# Mutating a nanobody against ribosomal protein uL18

One helix arginine stood out in the site on the target, large ribosomal subunit protein uL18: both CDR1 and CDR3 of the starting nanobody converged on it. All structures and binding changes described here came from a computational model assessing predicted interfaces, and none was measured.

Target sequence: MGQKDNAARRQKIKLRSKVRSQGTAERPRLCVFRSVSEIYAQLIDDVNGATLLAVSSMAKENKELKGTKTEVSYTIGKQIGEKARAQGIEQVIFDRNGFRYHGRVKALADGAREAGLVF

Starting nanobody: QVQLVESGGALVQPGGSLRLSCAASGFIFGISTMRWYRQAPGKEREWVAAITIEWGGTTYEDSVKGRFTISRDDARNTVYLQMNSLKPEDTAVYYCAALVDDDDEDSRYATGSLHWGQGTQVTVSS

Structure prediction before any mutation:
Amino acid sequence: MGQKDNAARRQKIKLRSKVRSQGTAERPRLCVFRSVSEIYAQLIDDVNGATLLAVSSMAKENKELKGTKTEVSYTIGKQIGEKARAQGIEQVIFDRNGFRYHGRVKALADGAREAGLVF
Amino acid sequence: QVQLVESGGALVQPGGSLRLSCAASGFIFGISTMRWYRQAPGKEREWVAAITIEWGGTTYEDSVKGRFTISRDDARNTVYLQMNSLKPEDTAVYYCAALVDDDDEDSRYATGSLHWGQGTQVTVSS
């Protein structure tokens, strides 16, 4: 069990992800956060310091979601992608926030891409 | 090397149907997101439909919803676009595209690249 190593790896990834990857209103940052049981995604305009959209597995509209945590994550990704597209947002910067790009995080990304986002 | 080969474009009458095919190679098809785009003369290329192969989920641009269906044949690494009730406004070069993930697992940002086929001409005219 490499939980200590995972935290260090996550911190290292954050430090190495430097360069001008700030979200804008036209190409916002899709930031993912997950806990043991839940997943949350935000579209962030870093230039203006604003959260444009957010979707959470804990939200009331998502209480009825069925399936594995990975299937729920895919649905959350599709939801934020559909909302973004309805606001005319097509391109985003996908920020996995130091989490590994597999499992629930990748499922969320797949859903967002299916809904029309490009990253 | 990613390769996408579209086929099936033709001249059809309004109200007709047509099925486009896109044979894919050079990437892991089963975890990819496949898309159809189109470009009418003098217009910018626009997204039409998408399918996420792993999940089987599909999404469509509003103007084609109910008339176009995206599907796949996993054994042949092929996606299809079934186009029904075709209108003159559907006249365009249709492009298959694949959104293929960057293999840098250590990057904080997940990035992919759109890879394009050569296109197939669909003309809807009387």

Numbering is sequential along each chain, and all mutations were in the binder. The arginine, target R113, lay between a helical surface covered by CDR2 and a stretch of strand and loop, target I93 to R96, met by CDR3. Each trial began from the best design so far, called the parent.

1. T58Q and A110M changed CDR2 and CDR3. The T58 backbone had hydrogen-bonded to target E114, while A110 had paired backbones with target F94 and rested against it and target Y101. Predicted annotation for the pair: affinity-neutral, so the parent stayed. Both new residues kept these contacts, probably because backbone bonds can survive a change of side chain.

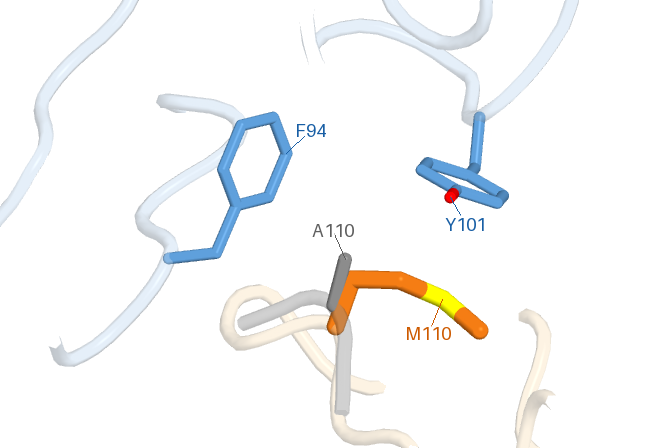
A110M beside target F94 and Y101, with the old side chain gray, the new one orange and target residues blue. Dashes in these pictures mark polar contacts in a single prediction; the text follows the consensus of the predictions, so the two can differ.

2. G57A and G112L replaced two glycines. G57 in CDR2 had grazed target Y74 and E114, and G112 in CDR3 had paired backbones with target F119. Under these mutations, predicted affinity went down sharply, and both were dropped. The variant could not be placed reliably on the target. At least one position may have needed glycine's small size or flexibility.

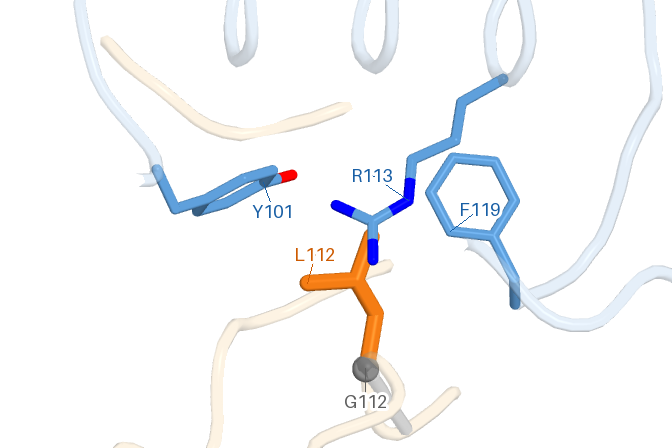
G112L laid onto the parent's pose, with target Y101, R113 and F119.

3. D101L, A110V and S113K all fell in CDR3. D101 had touched target Y101 and formed a salt bridge with target R113, A110 had lain against target F94 and Y101, and S113 had no lasting contact. This variant of the parent was a stronger predicted binder and replaced it. L101 lay against target Y101 and R113, V110 added contact with target R96, and binder E54 gained a salt bridge to target K106. Better nonpolar packing may have helped, but no mutation could be credited alone.

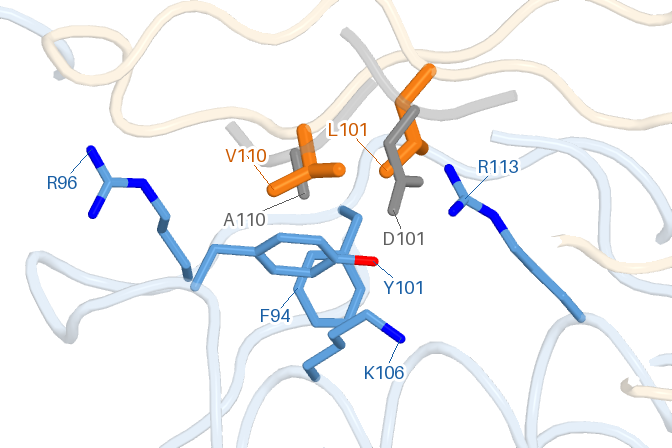
A110V and D101L among target F94, R96, Y101, K106 and R113.

4. R108E reversed a CDR3 charge. R108 had formed a salt bridge with target D95, sat near the positive target R29, and paired backbones with target R96. Predicted annotation for R108E: affinity-reducing, so it was discarded. E108 found a salt bridge with target R16, but the backbone pairing gave way to a different hydrogen bond, and binder E105 and V110 lost contact with target R96. The loop had probably become less well seated.

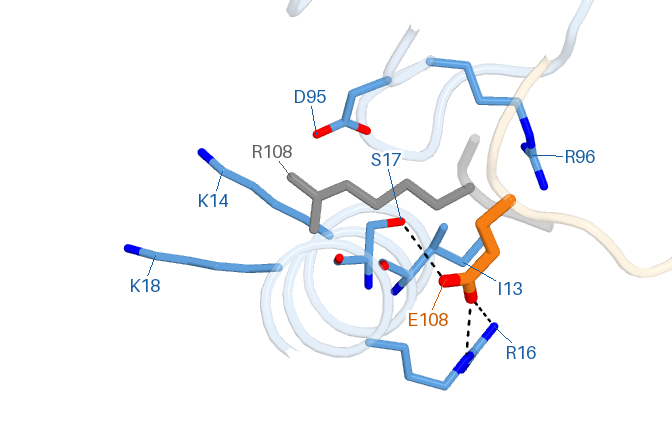
R108E with target residues including R16, D95 and R96.

5. F29S and T52N came next. F29 in CDR1 had no regular partner on the target, while T52 in CDR2 had touched target D110 and E114, hydrogen-bonding to the latter. Under the pair, predicted affinity went up greatly, and the variant became the parent. N52 bonded to the backbone of target D110 while staying against target E114, and framework W47 reached target A115. The amide plausibly suited this helix, although an indirect effect of F29S could not be excluded.

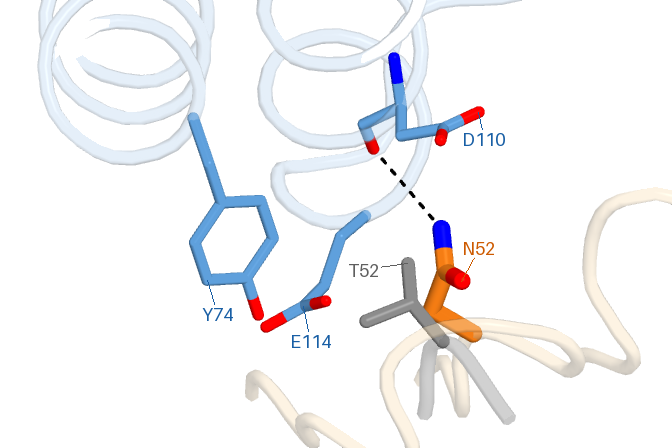
T52N with target Y74, D110 and E114.

6. W55S and Y109F altered two aromatics. W55 in CDR2 had covered target T70, E71, Y74, A107 and D110, hydrogen-bonding to the last. Y109 in CDR3 had touched target I93 and D95 and bonded to the backbone of target S17 and S21. The variant was a far weaker predicted binder than the parent and was dropped. S55 only brushed target E114, F109 lacked tyrosine's hydrogen bonds, and binder N52 lost its bond too. Removing the broad indole ring was the likelier cause.

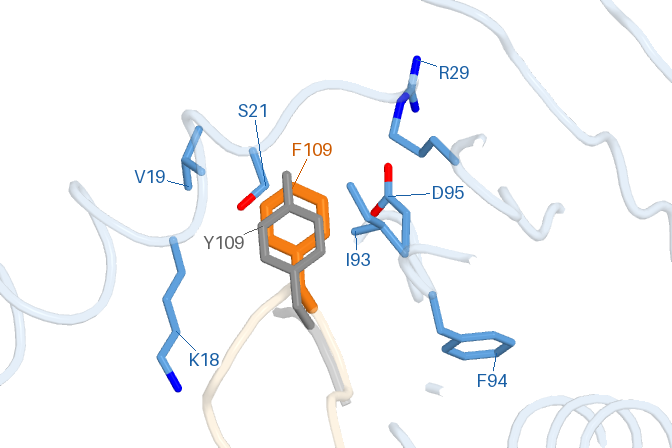
Y109F with target residues including S21, I93 and D95.

7. D106E and S107K accompanied Y109F in CDR3. D106 had formed a salt bridge with target R9, the D106 and S107 backbones had bonded to target R96, and Y109 had bonded to target S17 and S21. Predicted annotation for the trio: affinity-neutral, leaving the parent in place. K107 kept its backbone bond, but the salt bridge and tyrosine bonds disappeared. They seemed dispensable, which further implicated W55S in the previous trial.

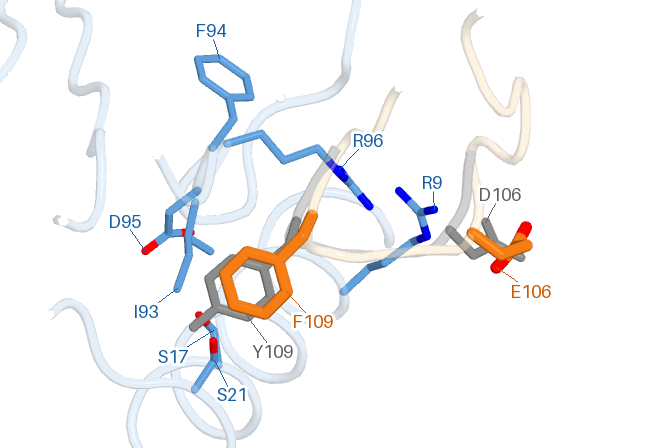
Y109F and D106E with target residues including R9, S17, S21 and R96.

8. L101H changed a CDR3 leucine that had leaned on target R113. Under L101H, predicted affinity went up, giving a new parent. H101 only skimmed that arginine, while binder V110 gained contact with target F119 and binder W47 and R108 each lost some packing. The contacts did not clearly explain the gain.

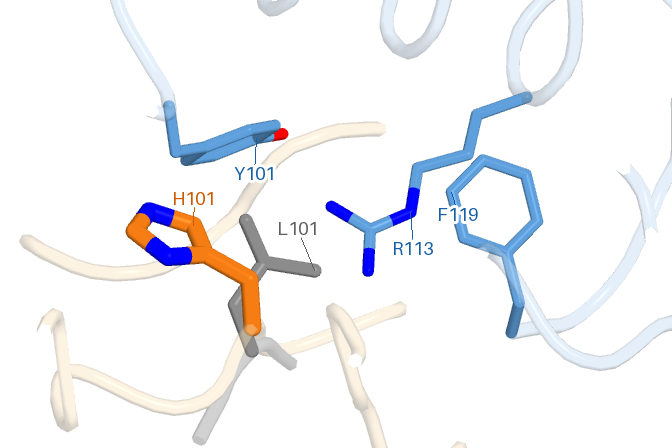
L101H with target Y101, R113 and F119.

9. R108E was tried on this parent, where R108 had still bridged to target D95 and paired backbones with target R96. The variant was predicted to bind about as well as the parent and was not kept. E108 lost the salt bridge and touched target I13, but this time the backbone pairing survived. Together with trial 4, this suggested that the pairing mattered more than the charge.

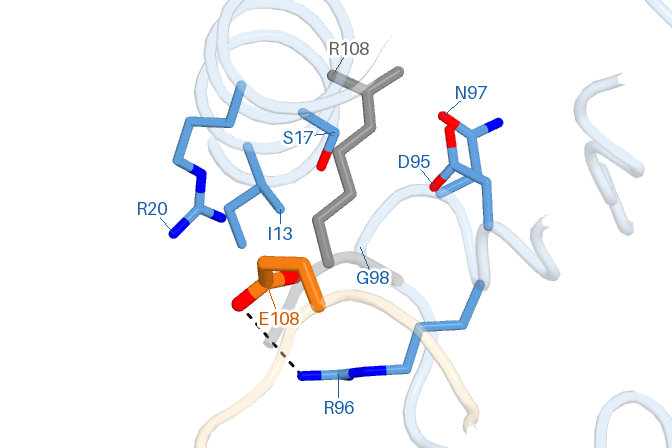
R108E with target residues including I13, D95 and R96.

10. E54R in CDR2 joined D104S and G112S in CDR3. E54 had bridged to target K106 near the negative target D110, D104 had no stable contact, and G112 had paired with target F119. Predicted annotation for the set: strongly affinity-reducing, so none was retained. R54 bridged to target D110 but sat near the positive target K106. S112 kept the pairing and added hydrogen bonds to target R113 and F119, while S104 remained free. Charge repulsion or strain from replacing glycine may have outweighed the new bonds.

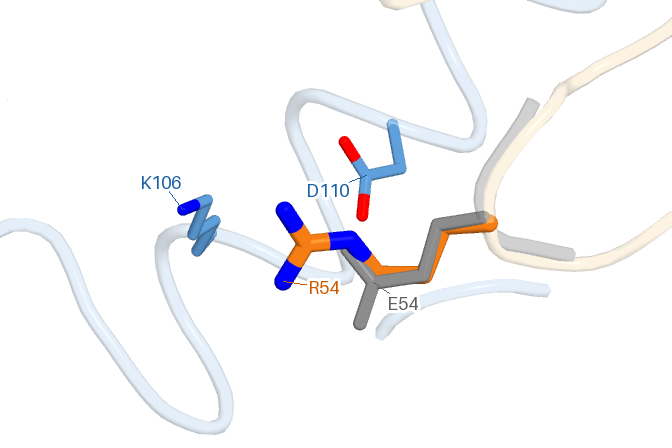
E54R with target K106 and D110.

11. T33Y, S107E and V110W enlarged three side chains. T33 in CDR1 had touched target R113, S107 had bonded to target R96, and V110 had nestled among target F94, R96, Y101 and F119. Under these mutations, predicted affinity fell steeply, and the parent stayed. Y33 kept its contact and E107 gained salt bridges to target R16 and R20, but W110 lost target F119, and binder N52 and W55 lost helix contacts. The added bulk may have shifted CDR2, though no single mutation could be blamed.

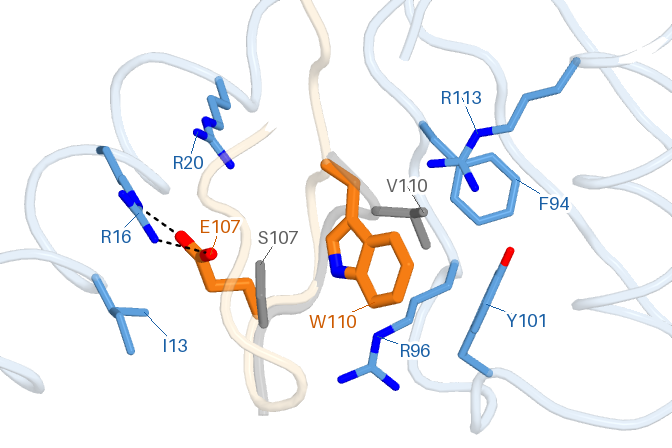
V110W and S107E with target residues including R16, R20, F94, R96 and Y101.

12. W55F changed the tryptophan that had spanned the target helices and hydrogen-bonded to target D110. As a variant of the parent, W55F was a weaker predicted binder and was set aside. F55 still lay against target Y74, A107 and D110, but lost the hydrogen bond and no longer reached target T70 or E71. The indole's size, its NH donor or both probably counted.

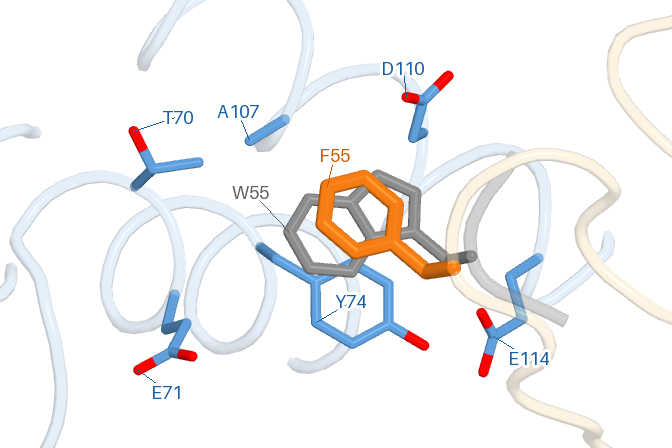
W55F with target T70, E71, Y74, A107, D110 and E114.

13. G112I replaced only the glycine that had paired backbones with target F119. Predicted annotation for G112I: strongly affinity-reducing, so glycine stayed. No dependable binding pose emerged. A need for glycine's compactness or backbone freedom would fit this result, along with the leucine and serine variants in trials 2 and 10.

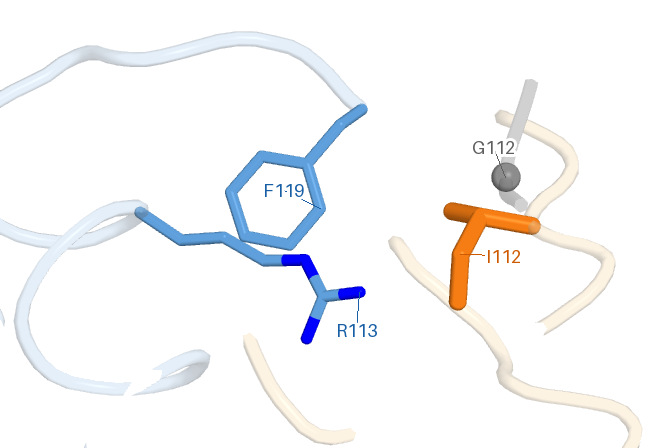
G112I with target R113 and F119.

14. Y109N removed a ring that had touched target R20, S21, I93 and D95 and bonded to the backbone of target S21. Under Y109N, predicted affinity held roughly steady, and the parent was retained. N109 touched only target I93. Despite its many neighbors, the tyrosine apparently contributed little net benefit, in agreement with trial 7.

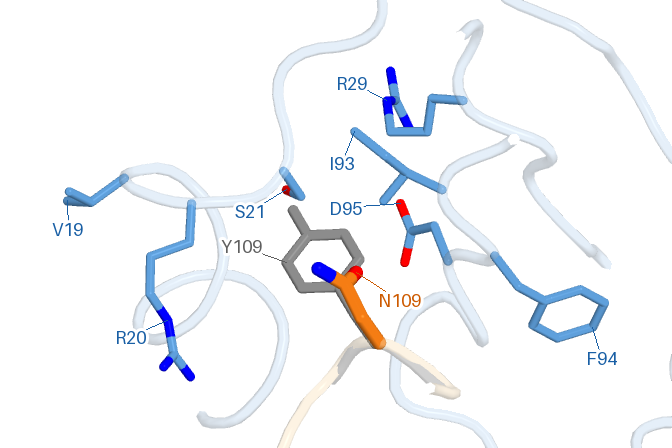
Y109N with target residues including R20, S21, I93 and D95.

15. R35K was combined with R108Y and Y109F. R35 in CDR1 had bonded to the backbone of target R113 and L117, R108 had engaged target D95 and R96, and Y109 had the contacts just described. The variant was a much weaker predicted binder than the parent and was dropped. K35 made only glancing contacts, Y108 bonded to target R20 but lost the salt bridge and backbone pairing, and F109 shifted to target V19. Since Y109F had been tolerated in trial 7, the loss of either arginine's bonds was the likelier cause.

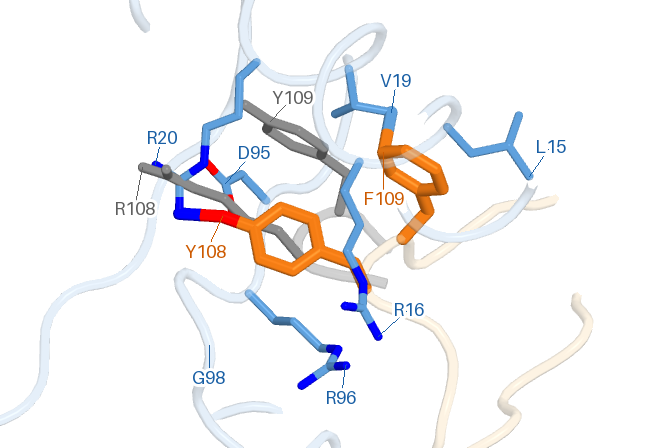
R108Y and Y109F with target residues including R16, V19, R20, D95 and R96.

The best design overall came from trial 8. It carried F29S, T52N, D101H, A110V and S113K, and was predicted to bind far better than the starting nanobody.

Final nanobody: QVQLVESGGALVQPGGSLRLSCAASGFISGISTMRWYRQAPGKEREWVAAINIEWGGTTYEDSVKGRFTISRDDARNTVYLQMNSLKPEDTAVYYCAALVHDDDEDSRYVTGKLHWGQGTQVTVSS

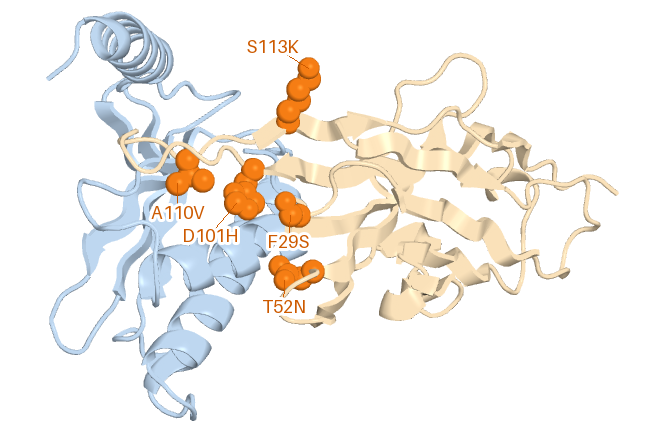
The final complex, with the target pale blue, the binder pale orange and side chains that differ from the start as orange spheres.

On this target's helices, the predictions favored tryptophan at binder position 55, a broad ring that could also donate a hydrogen bond. Beside target F119 they favored glycine at binder position 112, and near target R113 they preferred histidine to leucine at binder position 101. Combined mutations gave less direct support for the binder's N52 amide, compact nonpolar V110 and backbone-binding R35.

In CDR3, the predictions favored preserving backbone pairing with target F94, R96 and F119, while binder position 109 tolerated quite different side chains. They argued against shrinking binder W55, replacing G112 or, less certainly, crowding positions 33 and 110 with large rings. Extra salt bridges did not rescue variants that disturbed this fit.